Student: The target is a VRR-NUC domain-containing protein from an unclassified Lactococcus: MIAAEKIFENKIKKYLEKNGCYFLKIMGGVPGVPNGTPDILACINGYFVGIEVKRPDGKGRVTQIQRYQLGRIEQAGGIAFIADDWEETKGTIDRIIQLSKAST

The starting binder is a nanobody, numbered sequentially: QVQLQESGGGLVQAGGSLRLSCAGSGRTYSISSMAWFRQAPGKEREFVSSIDLAVGSTVYRDSVKGRFTIARDNAANAVYLQMNSLKPEDTAVYYCAAKTFGSLHFYWGQGTQVTVSS

Predicted structure:
Amino acid sequence: MIAAEKIFENKIKKYLEKNGCYFLKIMGGVPGVPNGTPDILACINGYFVGIEVKRPDGKGRVTQIQRYQLGRIEQAGGIAFIADDWEETKGTIDRIIQLSKAST
Amino acid sequence: QVQLQESGGGLVQAGGSLRLSCAGSGRTYSISSMAWFRQAPGKEREFVSSIDLAVGSTVYRDSVKGRFTIARDNAANAVYLQMNSLKPEDTAVYYCAAKTFGSLHFYWGQGTQVTVSS
Repeated sequence: MIAAEKIFENKIKKYLEKNGCYFLKIMGGVPGVPNGTPDILACINGYFVGIEVKRPDGKGRVTQIQRYQLGRIEQAGGIAFIADDWEETKGTIDRIIQLSKAST
Repeated sequence: QVQLQESGGGLVQAGGSLRLSCAGSGRTYSISSMAWFRQAPGKEREFVSSIDLAVGSTVYRDSVKGRFTIARDNAANAVYLQMNSLKPEDTAVYYCAAKTFGSLHFYWGQGTQVTVSS
């Protein structure tokens, strides 16, 4: 049985692949990975993007350490967001794809 | 790390129209949504309208529905509020606001005065 969050995360991964984005799935609780590291780290249109994946039913919680890690990415000039709705997540990825390229 | 500047306010007769603009500078690529708020003298700041920059969905305060339209100019990193059929009760300082993805930061402009004479 696949949890709703994992099904949603797989949908995000497939969409990133479809759009030619490079990404890594980050496994929590392993040595060398700081607590609160976003579930997906991606390169989209040249931007470093951190994606914290939550249940699309609105029952997921974003912890303080997760918000801290997302904030560090943003402070460094990357993009960081919480994915908890497919239409909003798809729209966010599409918008990043349409930005002026980070390397130009 | 985002700066917002409103423009387009002024004095207009009841029934008239104004178009407010909000231009963003700095790390505007990190902005997930933008909104308009307003504050009349002696009153609390109140929500007027918002737009989600990813999906384009809009929300309006009930008292402005059908009269005000919020829109995004994709090319200009700007948000507009078209205000039609203006009433004296619309008189206020109008503020542009923006939030980053995940609501990590929230930014305000300095405001622009809208005065509707009867």

Where do they meet?

Tutor: On target helices bearing Leu70, Glu74, Glu88 and Arg95, and strands bearing Tyr47 and Ile79 to Phe81. All structures and binding effects here come from computation, not measurement. Each design is built on, and compared with, the best so far: the incumbent.

Student: In CDR1, Arg27 hydrogen-bonds to the target's Gln75 backbone. How does binding shift with Arg27Ser?

Tutor: It is predicted to shift downward. No reliable pose emerges, but serine may be too short to reach that backbone.

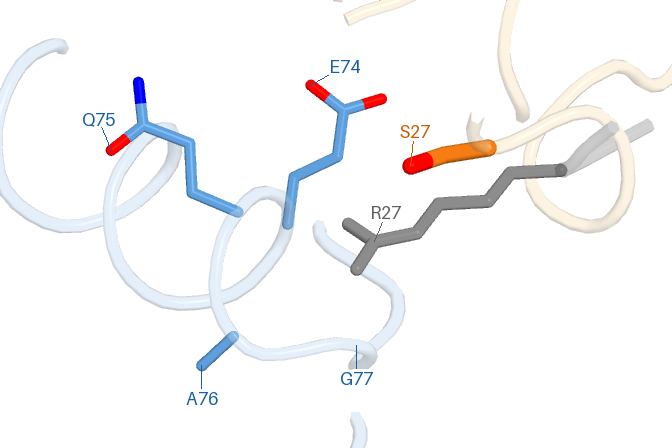
Arg27Ser near target Glu74 to Gly77, with the old side chain gray, the new orange and target residues blue. Here and below, any dashes link polar atoms that lie close in one sampled model; the description keeps to bonds found in a majority of the models.

Student: Ser32 has no steady contact, Ala54 rests on target Gly91 and Thr92, and Phe101 on Ile79, Phe81 and Thr92. Is Ser32Tyr + Ala54Gln + Phe101Ile likely to be harmful?

Tutor: No, it is predicted to be neutral, so the incumbent stays. The pose shifts and all three meet target Arg95, apparently trading old contacts for comparable ones.

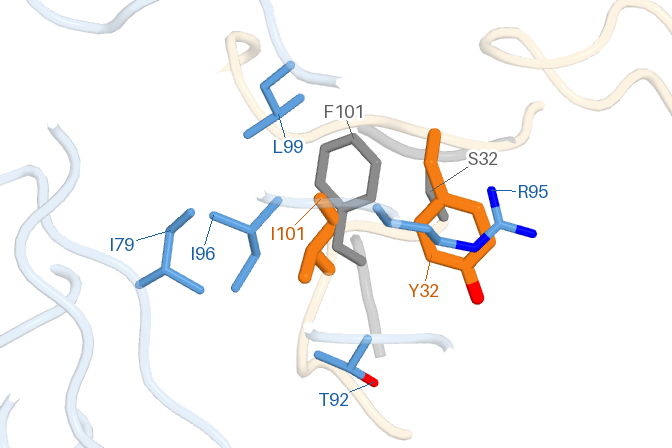
Phe101Ile and Ser32Tyr near target Arg95, Ile96 and Leu99, with the old binder laid onto the new pose.

Student: What does Arg27Leu, replacing that bond donor to target Gln75, do to the complex?

Tutor: It is predicted to weaken it, leaving the pose uncertain. Like serine, leucine lacks arginine's long polar reach, which may be what matters.

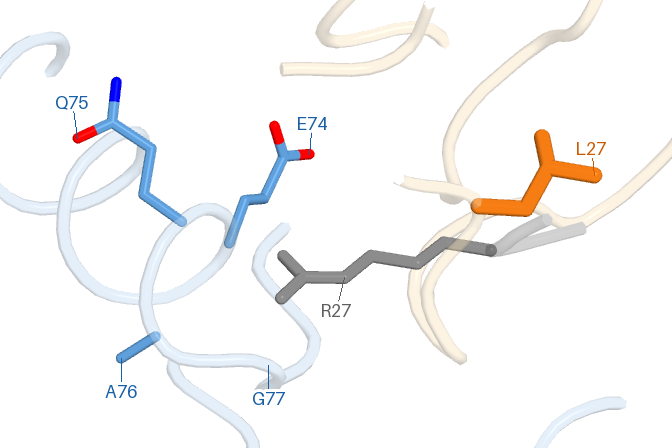
Arg27Leu beside target Glu74 to Gly77.

Student: In CDR3, Gly102's backbone hydrogen-bonds to target Arg67. Would Gly102Asp strengthen the grip?

Tutor: No, the modelled grip weakens, with no trustworthy pose. Target Glu74 may repel the added negative charge.

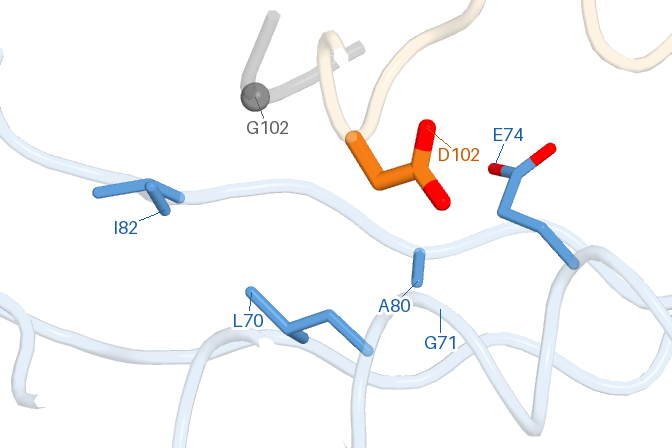
Gly102Asp near target Leu70, Glu74 and Ala80.

Student: Ser32 is free, Phe101 covers the target's Ile79 and Phe81, Leu104 touches its Leu70, and His105 bonds to its Glu74. How does binding shift with Ser32Asn + Phe101Thr + Leu104Trp + His105Tyr?

Tutor: Downward, by prediction. Without a dependable pose, and with the changes bundled, none can be singled out.

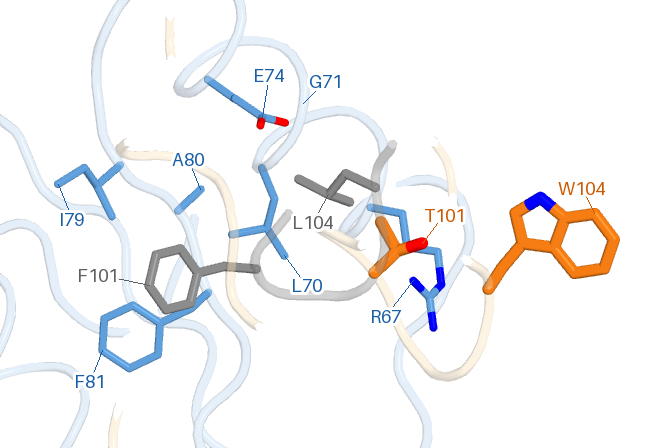
Phe101Thr and Leu104Trp near target Leu70 and Phe81, with the variant laid onto the earlier pose.

Student: Is Gly102Ser, at the glycine bonded to target Arg67, likely to be harmful?

Tutor: No, it is predicted to be beneficial and becomes the incumbent. Serine hydrogen-bonds to target Glu74 and pairs backbones with Ala80. A small, neutral donor seems to suit this acidic neighbor.

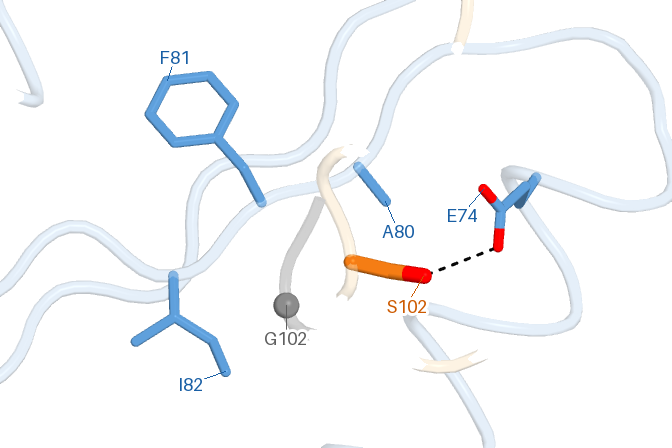
Gly102Ser with target Glu74, Ala80 and Phe81.

Student: Ser32 and Ser103 lack steady contacts, Leu53 lies against target Arg95, and Val55 grazes Glu87, Glu88 and Gly91. What does Ser32Lys + Leu53Tyr + Val55Ile + Ser103Gly do?

Tutor: It strengthens the modelled complex, and all four carry forward. Tyr53 lies on target Arg95 and Ile55 on Glu88, while Lys32 and Gly103 have no steady partner. Fuller CDR2 packing may help, but no change is isolated.

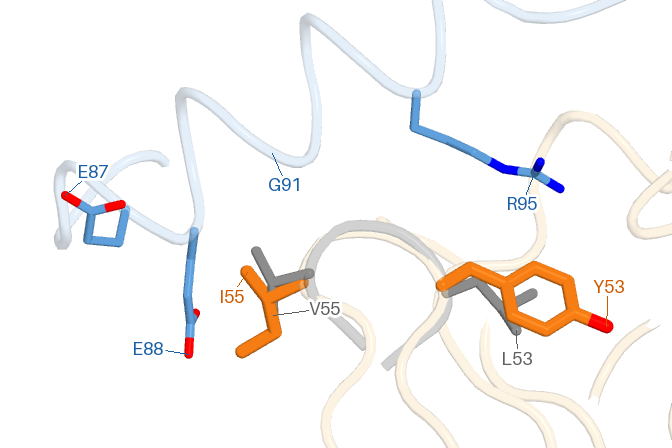
Val55Ile and Leu53Tyr with target Glu88 and Arg95.

Student: Phe101 now contacts target Ile79, Thr92 and Arg95. Would Phe101Leu strengthen the grip?

Tutor: No, predicted binding stays roughly where it was, and so does the incumbent. Leucine settles on target Phe81 and Thr92, suggesting that a ring is dispensable.

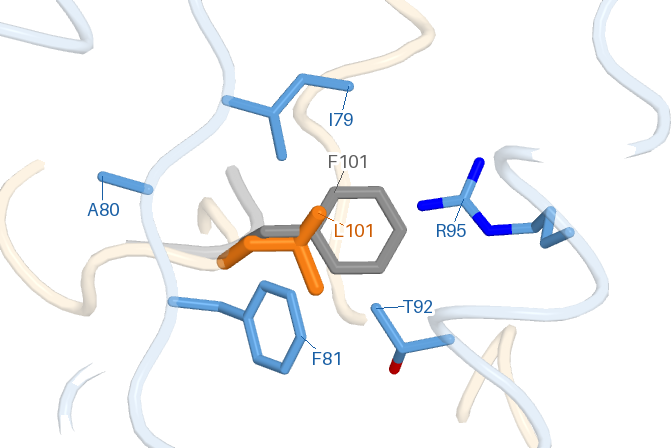
Phe101Leu among target Ile79, Phe81, Thr92 and Arg95.

Student: Asp52, in CDR2, has no steady contact at present. How does binding shift with Asp52Asn?

Tutor: No real shift is predicted, so it isn't kept. Asparagine gains a hydrogen bond to target Glu88, with no evident payoff.

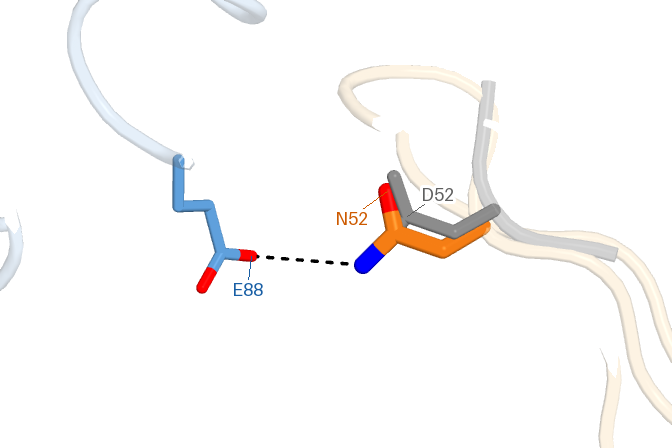
Asp52Asn beside target Glu88.

Student: Ser30 brushes target Glu74, Tyr53 lies on Arg95, and Phe101 on Ile79, Thr92 and Arg95. Is Ser30Ile + Tyr53Phe + Phe101Leu likely to be harmful?

Tutor: No, a benefit is predicted, making this the incumbent. Ile30 presses on target Glu74, Phe53 keeps Arg95, and Leu101 meets Phe81 and Thr92. The binder's Arg27 moves to the target's Gly77 and Gly78 backbone. Since Phe101Leu alone was neutral, the other changes or the combination probably matter.

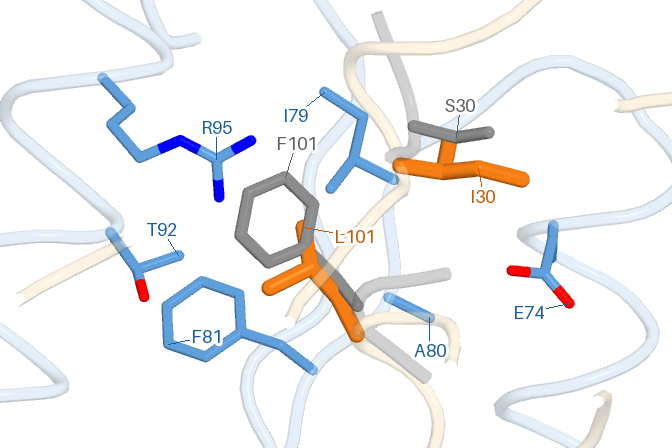
Phe101Leu and Ser30Ile with target Glu74, Phe81 and Thr92.

Student: Tyr29 covers target Tyr47, Ile79 and Leu99, Ile30 touches Glu74, Lys32 forms a salt bridge with Glu88, and Ser102 bonds to Glu74 and Ala80. What does Tyr29Trp + Ile30Leu + Lys32Phe + Ser102Ile do?

Tutor: It weakens the predicted complex. All four make packing contacts, but the salt bridge and Ser102's hydrogen bonds vanish, and Trp29 misses target Leu99. Extra hydrophobic surface may not repay those losses, though the blame can't be divided.

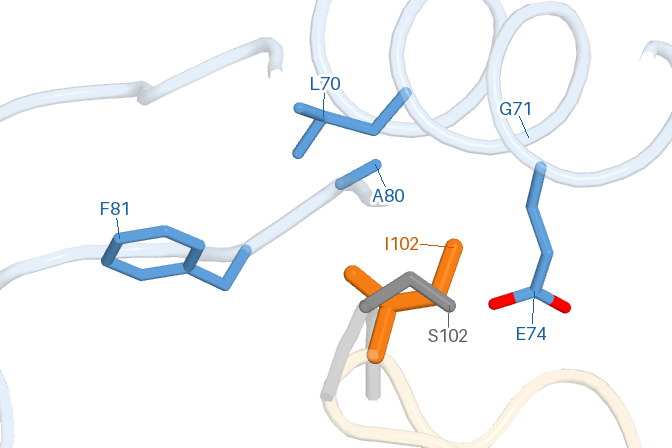
Ser102Ile among target Leu70, Glu74 and Ala80.

Student: In this incumbent, Asp52 sits close to the target's Glu88, also negative. Would Asp52Asn strengthen the grip?

Tutor: Yes, it strengthens predicted binding and is kept. Asparagine again bonds to Glu88, but now it also removes a repulsion, which plausibly explains the different outcome.

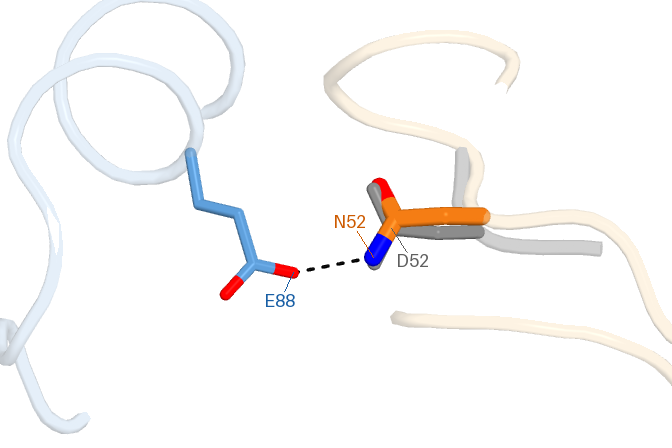
Asp52Asn next to target Glu88.

Student: Thr28 only skims target Arg95. How does binding shift with Thr28Asp?

Tutor: Sharply downward, in the prediction. Aspartate finds no steady partner, and neighboring Arg27 loses its bonds to target Gly77 and Gly78. The charge may unsettle CDR1, which Thr28's slight contact wouldn't suggest.

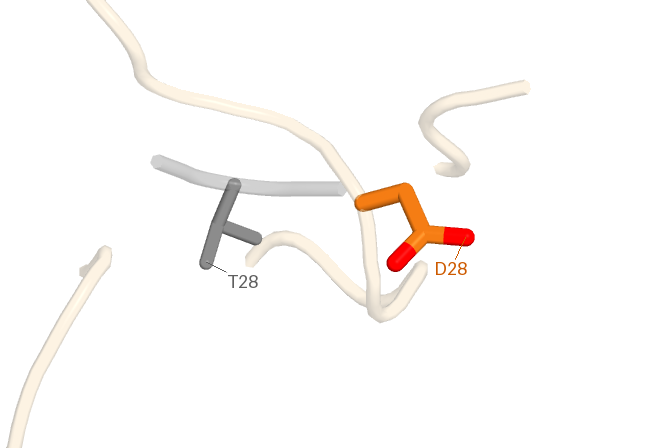
Thr28Asp, with the old binder laid onto the new pose and no target residue close enough to draw.

Student: Ser102 bonds to target Glu74 and Ala80. Is Ser102Gly likely to be harmful?

Tutor: Yes, harm is predicted. The backbone pairing survives, but the Glu74 bond and packing on Ala80 go, suggesting that serine's side chain itself contributes.

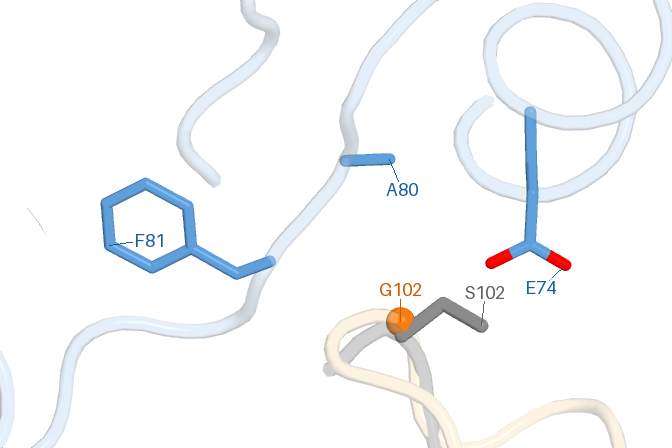
Ser102Gly with target Glu74, Ala80 and Phe81.

Student: His105 also hydrogen-bonds to target Glu74. What does His105Leu do?

Tutor: It weakens the computed complex. Leucine hardly reaches the glutamate and cannot replace the hydrogen bond, the likely cost.

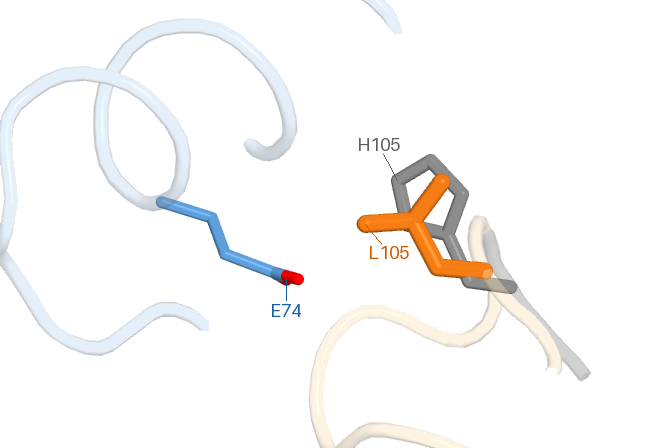
His105Leu beside target Glu74.

Student: Tyr29 covers target Tyr47, Ile79 and Leu99, Lys32 now just grazes Glu88 and Arg95, and Gly103 brushes Arg67. Would Tyr29Gly + Lys32Arg + Gly103Asp strengthen the grip?

Tutor: No, the predicted grip weakens greatly. Arg32 forms a salt bridge with target Glu88, but Asp103 only skims Arg67 and Gly29 leaves the hydrophobic patch uncovered. Losing the ring is the likeliest cause, though it isn't tested alone.

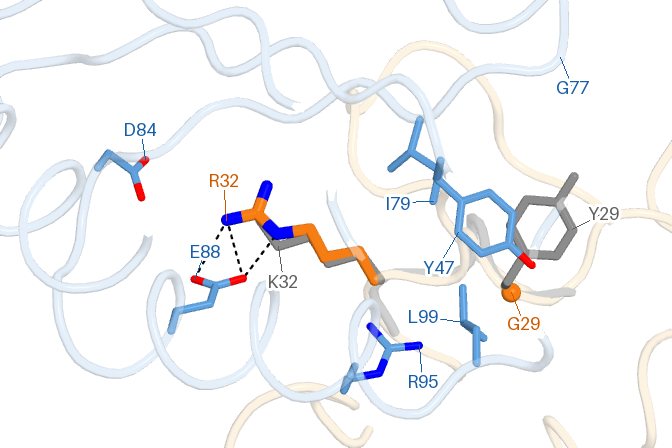
Tyr29Gly and Lys32Arg with target Tyr47, Ile79, Glu88 and Leu99.

Student: Which design comes out best?

Tutor: The one carrying Ser30Ile + Ser32Lys + Asp52Asn + Leu53Phe + Val55Ile + Phe101Leu + Gly102Ser + Ser103Gly. It is predicted to bind far better than the start, with a confidently modelled interface: QVQLQESGGGLVQAGGSLRLSCAGSGRTYIIKSMAWFRQAPGKEREFVSSINFAIGSTVYRDSVKGRFTIARDNAANAVYLQMNSLKPEDTAVYYCAAKTLSGLHFYWGQGTQVTVSS

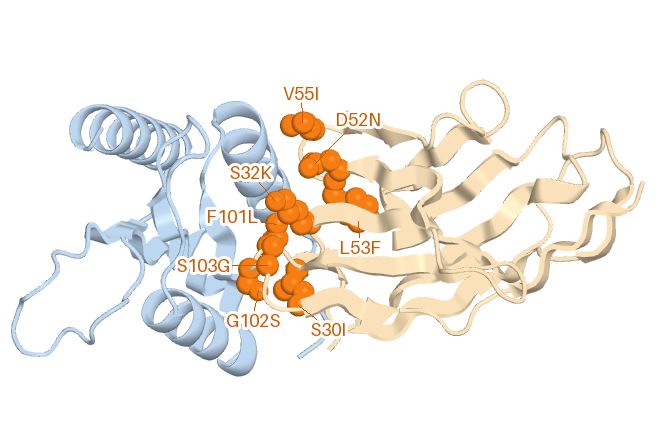
The final complex, with the target pale blue, the binder pale orange and changed side chains as orange spheres.

Student: So what does this target want?

Tutor: The predictions favor neutral or basic hydrogen-bond donors on the binder: Ser102 and His105 for target Glu74, Asn52 for Glu88, and Arg27 for the backbone around Gly77. They also favor hydrophobic packing, with Tyr29 over the target's Tyr47, Ile79 and Leu99, and leucine or phenylalanine at binder position 101 near Thr92. The binder's Ile30, Phe53 and Ile55 add packing, although their support comes only from combined changes.

The predictions disfavor aspartate at binder positions 28 and 102, and at 52 when it approaches target Glu88. They also argue against shortening Arg27 to serine or leucine, replacing polar partners with hydrophobic ones, and probably against removing Tyr29's ring.